User: The target is a helix-turn-helix domain protein from Acidobacteriaceae.

Target sequence: MNLSSVGIPSNTNGQDASVNQSYSLPRDISSRFGRRLRELRQSRNLTQLAMAEQFGIDRSFISDVECGRKSISLPTLEVMALGFKLSLSDILRGI

Starting binder: MIERFIREFLREMRRRYPELAEVLARELRAAGVRSLEELERVMRGWRRAVFPGGSEPPETKRFLRRFLREARRRFGQ

Structure prediction before any mutation:
Amino acid sequence: MNLSSVGIPSNTNGQDASVNQSYSLPRDISSRFGRRLRELRQSRNLTQLAMAEQFGIDRSFISDVECGRKSISLPTLEVMALGFKLSLSDILRGI
Amino acid sequence: MIERFIREFLREMRRRYPELAEVLARELRAAGVRSLEELERVMRGWRRAVFPGGSEPPETKRFLRRFLREARRRFGQ
């Protein structure tokens, strides 16, 4: 049993700022997808602007999605999956 | 015939926005568009879904508006 990570300590450790360590608390789906999208974009060495110009999607929308401020529709997800040359299941991997 | 116009439009769209064009092509095919009214309806719904909250880039908006104007000129009022 690992009570030291159950959040009291410590962490690195008990304050809101130190909650980077996972407590197995769920994150909302928009934040999880936003993180995945940022990783995919960065792995292809694309800026948000370059991705916006290439896919024909607004740059500020890409930024909002990556930060979890906006969710994505299925048609927009499909555009992104096609642009990254991924299936829908692959673009959602690890979420 | 509007089907041929749609094919020509999608071909041009693919040169600039291949991913948007592919998703739009799937929507238009599924709807079986055969009239200007149906084209406009499907385009309106698709644009709202792909560009929520007014997130359509100005260049994309001008491109799509130009094609809708041409459709109206050829097939209706």

All structures and binding changes here are computed predictions, not laboratory measurements.

Is this binder improved by L20Y+R26K?

Expert: It appears not; predicted binding worsens sharply. In the binder's second helix, L20 rests against target G56 and V79, and R26 forms a salt bridge with target E78. The variant has no reliable placement on the target. Lysine keeps the positive charge, so the bulky tyrosine is the likelier cause, though neither substitution is tested alone.

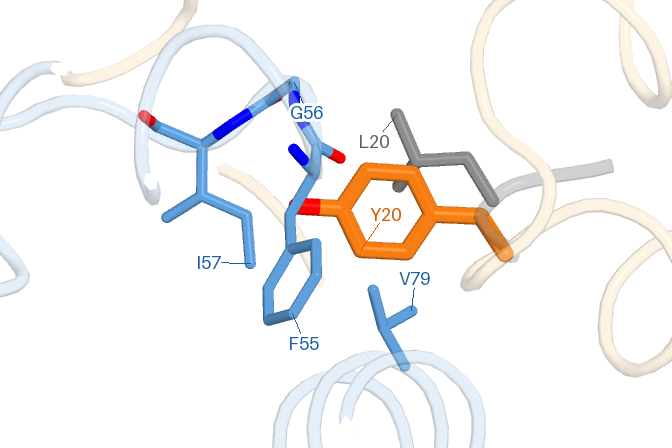
L20Y, overlaid on the parent's pose near target F55, G56, I57 and V79, with the old side chain gray, the new one orange and target residues blue. Here and below, any dashes link polar atoms that lie close in one sampled model; the discussion ignores those that don't recur across predictions.

User: For the R16H variant, which way does binding move?

Expert: Downward: predicted binding plainly deteriorates. R16, in the binder's first helix, hydrogen-bonds to the backbone of target E53. Histidine makes no lasting contact, probably because it lacks arginine's reach.

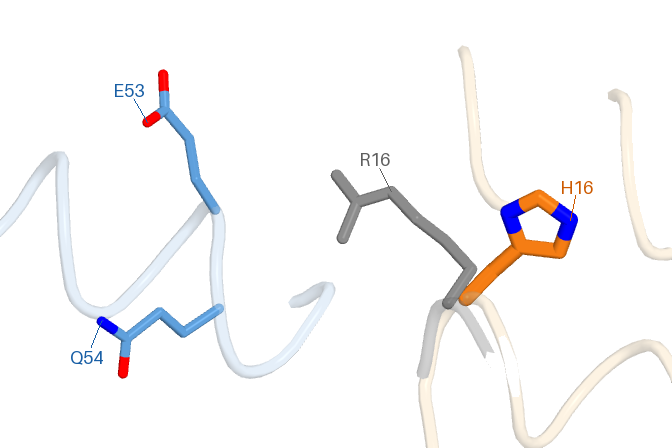
R16H beside target E53 and Q54.

User: Is V23L+R26Y predicted to improve on the parent sequence?

Expert: No, it is a large step backward. Binder V23, in the second helix, sits against target P75, E78 and V79. The variant cannot be positioned with confidence. Leucine may crowd that spot, and tyrosine cannot keep R26's salt bridge to target E78, but their effects cannot be separated.

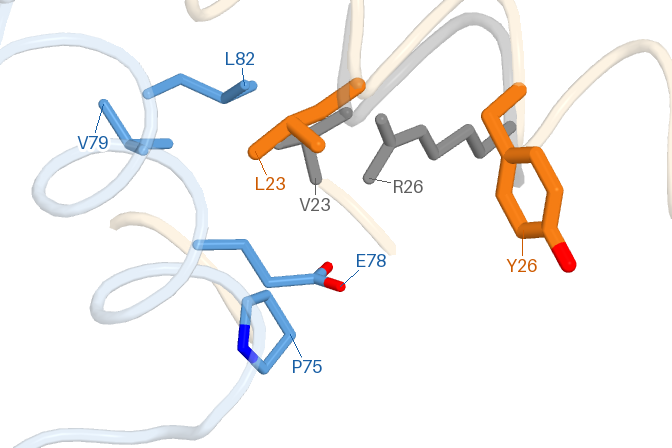
V23L+R26Y with target P75, E78, V79 and L82.

User: What does Y17V+A49D do to target engagement?

Expert: It probably weakens it greatly. Y17, in a binder loop, lies against target G56, whereas valine only grazes target residues E53 to G56. In the binder's third helix, D49 keeps alanine's contact with target P75 and backbone hydrogen bond to S73, but loses the one to T76. Binder E19, L20 and V23 also lose contacts, suggesting that the second helix sits less well.

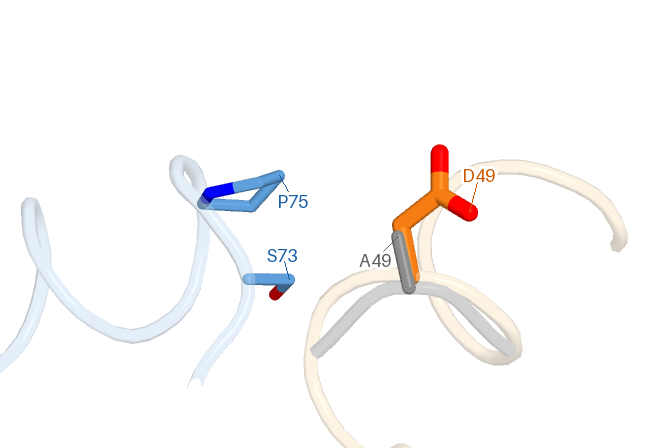
A49D next to target S73 and P75.

User: Is the binder improved by R26H+T60V?

Expert: It appears not; predicted binding hardly changes. H26 gives up the salt bridge to target E78. In the binder's fourth helix, valine replaces T60's hydrogen bond to the target G56 backbone with simple packing. Binder S55 gains a backbone hydrogen bond with target D58, which may compensate. Neither lost interaction seems indispensable here.

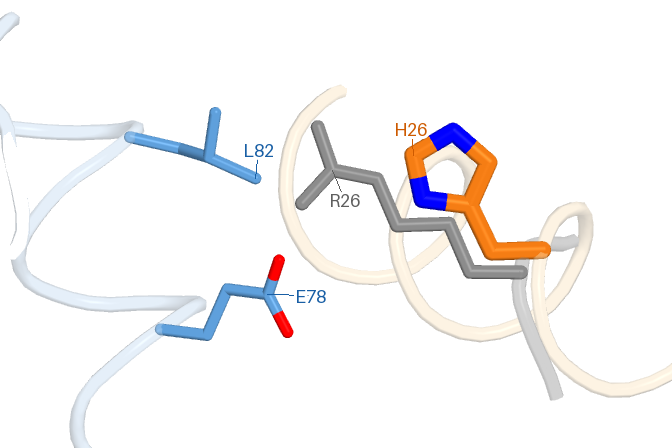
R26H near target E78 and L82.

User: Which way does S55V shift binding?

Expert: Neither way, according to the prediction. Binder S55, in the loop between the third and fourth helices, touches target F61, while valine touches D58 instead. This looks like an even trade, and the parent sequence stays.

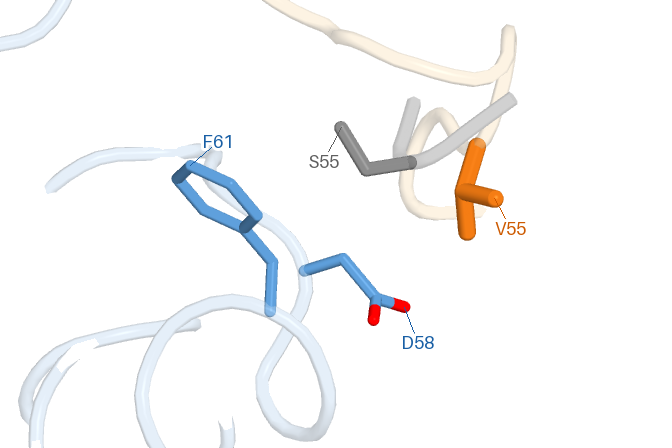
S55V with target D58 and F61.

User: Is E19Y+R26K expected to improve on the parent sequence?

Expert: Yes, it is a plain predicted improvement, and it becomes the parent sequence. E19, in the binder's second helix, lies on target V79, L82 and G83. Tyrosine keeps these contacts and adds F55, and an aromatic ring plausibly suits this nonpolar patch better than a carboxylate. K26 preserves the salt bridge to target E78, so tyrosine is the likelier contributor, although it is not isolated.

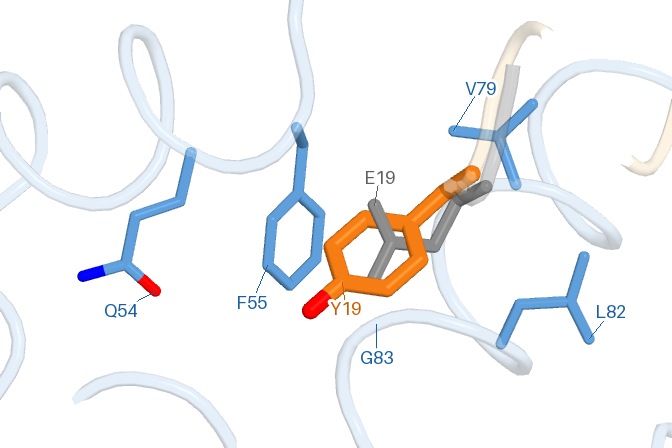
E19Y among target Q54, F55, V79, L82 and G83.

User: What is the consequence of Y19W+L20G for engagement?

Expert: Probably plainly weaker engagement. Binder W19 reaches target L46, M51, Q54, F55, M80, G83 and F84 and hydrogen-bonds with Q54, but gives up tyrosine's contacts with V79 and L82. G20 only brushes the target where leucine rested on G56 and V79, and binder E27 comes close to the like-charged target E78. That repulsion, or glycine's tendency to destabilize helices, may outweigh the broader tryptophan contact.

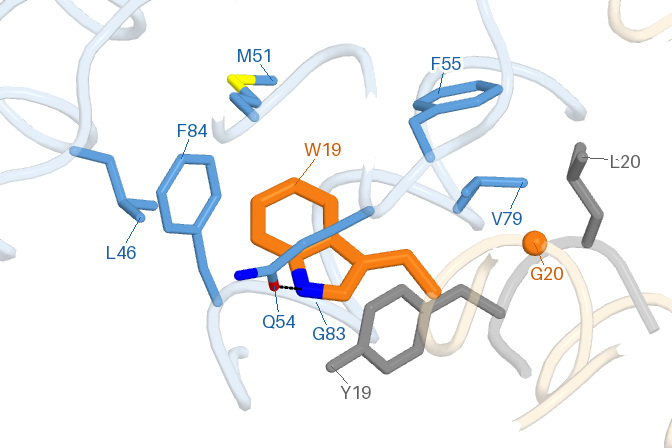
Y19W+L20G with target L46, M51, Q54, F55, V79, G83 and F84.

User: Is the binder improved by E22L+F51L?

Expert: It appears not; predicted binding falls steeply. Binder position 22, in the second helix, touches target L82 with either side chain. Position 51, in the loop after the third helix, skims target G56 both before and after. The contacts do not explain the loss.

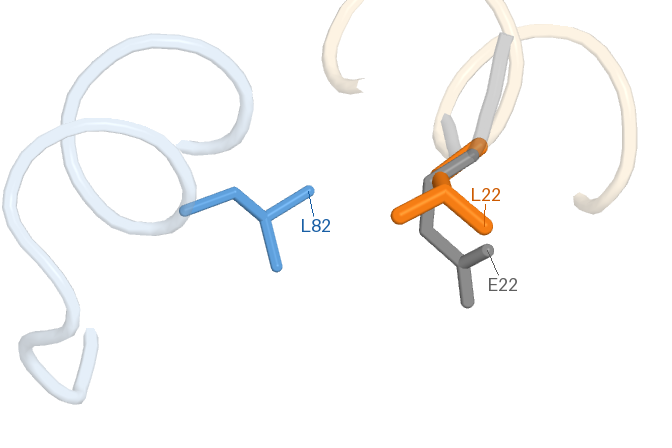
E22L against target L82.

User: For L20F+K26N, in which direction does binding change?

Expert: Far downward, in the prediction. Binder F20 keeps leucine's contacts with target G56 and V79 and adds I57, while the short, neutral N26 loses the salt bridge to target E78. Losing that bridge was tolerated in R26H+T60V, and L20Y+R26K also fared badly, so an aromatic ring at position 20 may be the problem.

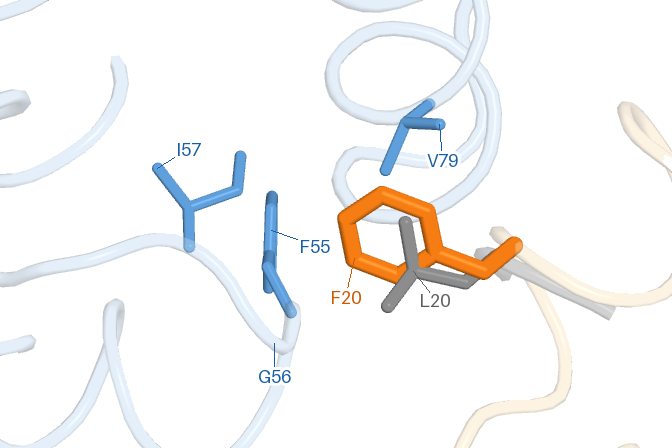
L20F near target F55, G56, I57 and V79.

User: Is Y17F predicted to beat the parent sequence?

Expert: No, they are roughly equal. Without the hydroxyl, this binder loop residue touches target G56 more lightly, so the hydroxyl seems to contribute little. Y17 stays.

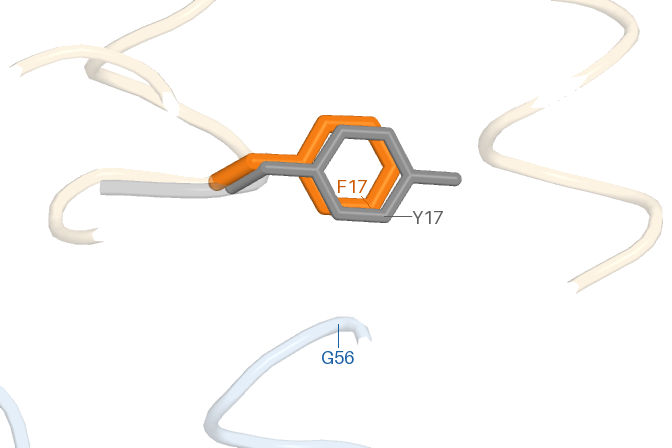
Y17F beside target G56.

User: How does Y17W+K26R affect engagement?

Expert: It probably strengthens it plainly, and both substitutions enter the parent sequence. Binder W17 lies on target G56 as tyrosine did, and R26 forms the same salt bridge to target E78 as lysine. Binder L20 even loses its contacts with G56 and V79. A broad indole may cover the exposed glycine backbone better, but the contacts do not establish which substitution helps.

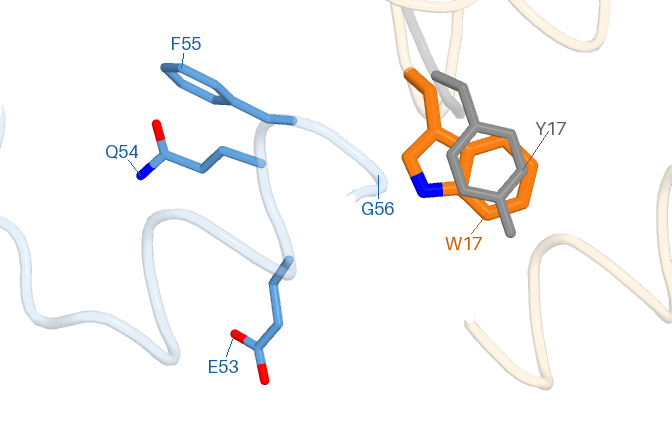
Y17W with target E53, Q54, F55 and G56.

User: Is the binder improved by S55Y?

Expert: It appears not; predicted binding is about the same. Where binder S55 touches only target F61, tyrosine also reaches D58, S60 and K70 and hydrogen-bonds to D64. Binder A49 gains a backbone hydrogen bond to target T76 as well. As with valine, the new contacts bring no benefit, so this loop position seems permissive. S55 stays.

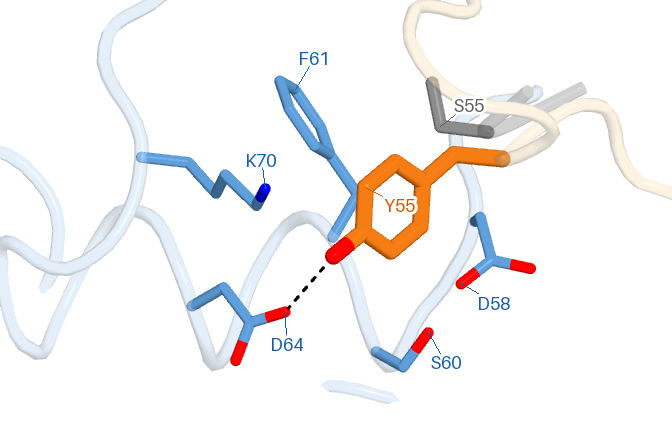
S55Y among target D58, S60, F61, D64 and K70.

User: Which way does binding move with F51H?

Expert: Upward: predicted binding plainly improves, and H51 joins the parent sequence. Phenylalanine at this binder loop position only skims target G56, whereas histidine hydrogen-bonds to its backbone. A ring with polar nitrogens plausibly suits exposed backbone better than a purely nonpolar one. Binder R26 also gains contact with target L82.

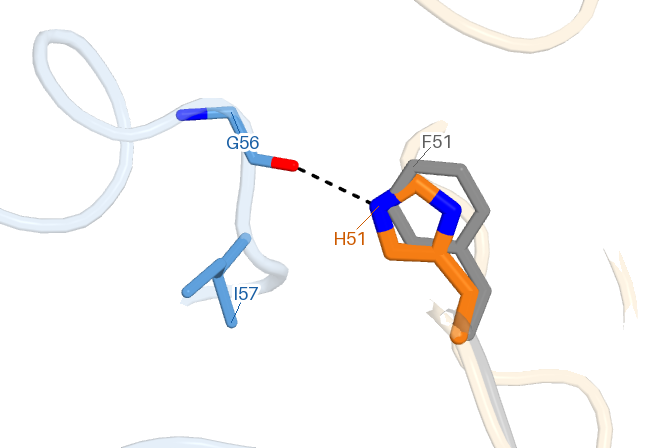
F51H next to target G56 and I57.

User: Is H51I+P52Y predicted to improve on the parent sequence?

Expert: No, it is a long way behind. Binder I51 cannot make histidine's hydrogen bond to target G56, and Y52 loses proline's contact with target F61; neither holds a stable contact. Binder V50 loses its backbone hydrogen bond to target T76, and R26 leaves L82. Binder S55 gains hydrogen bonds to target D58 and T76, suggesting that the loop rearranges, perhaps for lack of the rigid proline.

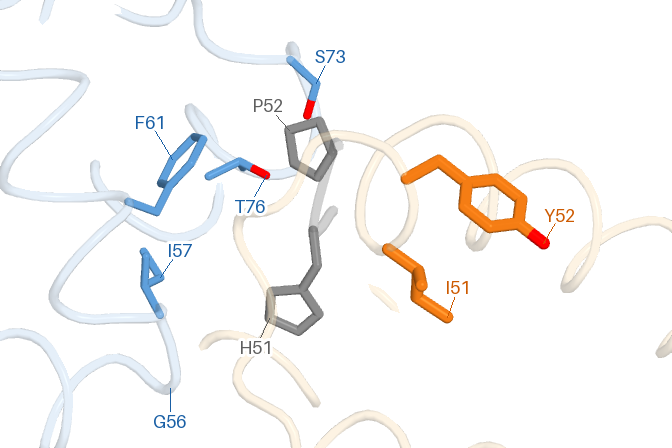
H51I+P52Y with target G56, I57, F61, S73 and T76.

User: What is the consequence of W46F+V50F for engagement?

Expert: Probably much weaker engagement. Binder position 46, in the third helix, has no persistent target contact either way. In the following loop, V50 sits on target P75 and makes a backbone hydrogen bond to T76, while F50 touches V79 instead. Binder H51 loses its bond to G56, S55 leaves F61 and R26 leaves L82. The larger ring may displace the loop, though replacing W46 could also disturb the binder's fold.

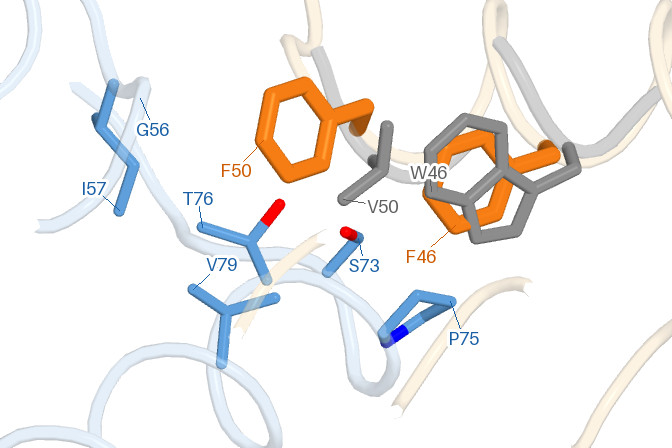
W46F+V50F with target G56, I57, S73, P75, T76 and V79.

User: Which design is best overall?

Expert: The one carrying Y17W+E19Y+F51H, with position 26 back at arginine. It is predicted to bind far better than the starting binder, with a confidently modelled interface.

Final binder: MIERFIREFLREMRRRWPYLAEVLARELRAAGVRSLEELERVMRGWRRAVHPGGSEPPETKRFLRRFLREARRRFGQ

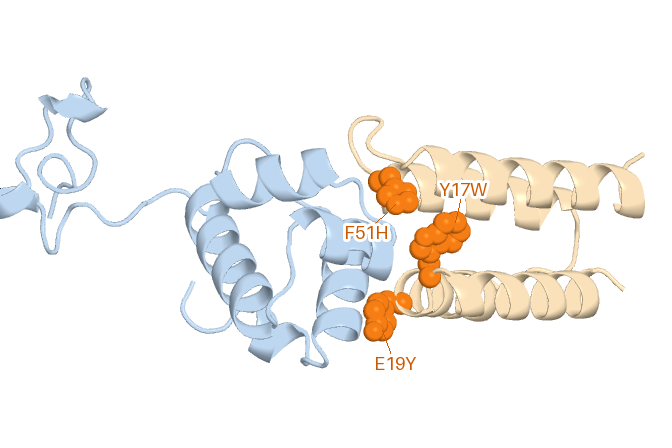
The whole final complex, with the target pale blue, the binder pale orange and side chains that differ from the start as orange spheres.

User: What does this target want from a binder?

Expert: The predictions favor covering its nonpolar helical surface while satisfying the backbone around G56. On the binder, that means tyrosine at 19 against target F55, L82 and G83, an aromatic residue such as tryptophan at 17 over G56, and histidine at 51 bonding to the G56 backbone. Of these gains, only histidine's is isolated.

They also favor keeping binder R16, along with compact residues at V23, on target E78 and V79, and at A49 and V50, which sit on P75 and make backbone bonds to S73 and T76. Binder P52 on target F61 and E22 on L82 appear worth retaining. Arginine or lysine at binder 26 pairs with target E78, though that bridge does not seem essential, and binder 55 tolerates varied side chains.

The substitutions to avoid, on evidence from pairs, are aromatics or glycine at binder 20, more bulk at 23, 50 or 52, aspartate at 49, and aliphatic residues at 17 or 51. Extra contacts alone do not reliably improve predicted binding.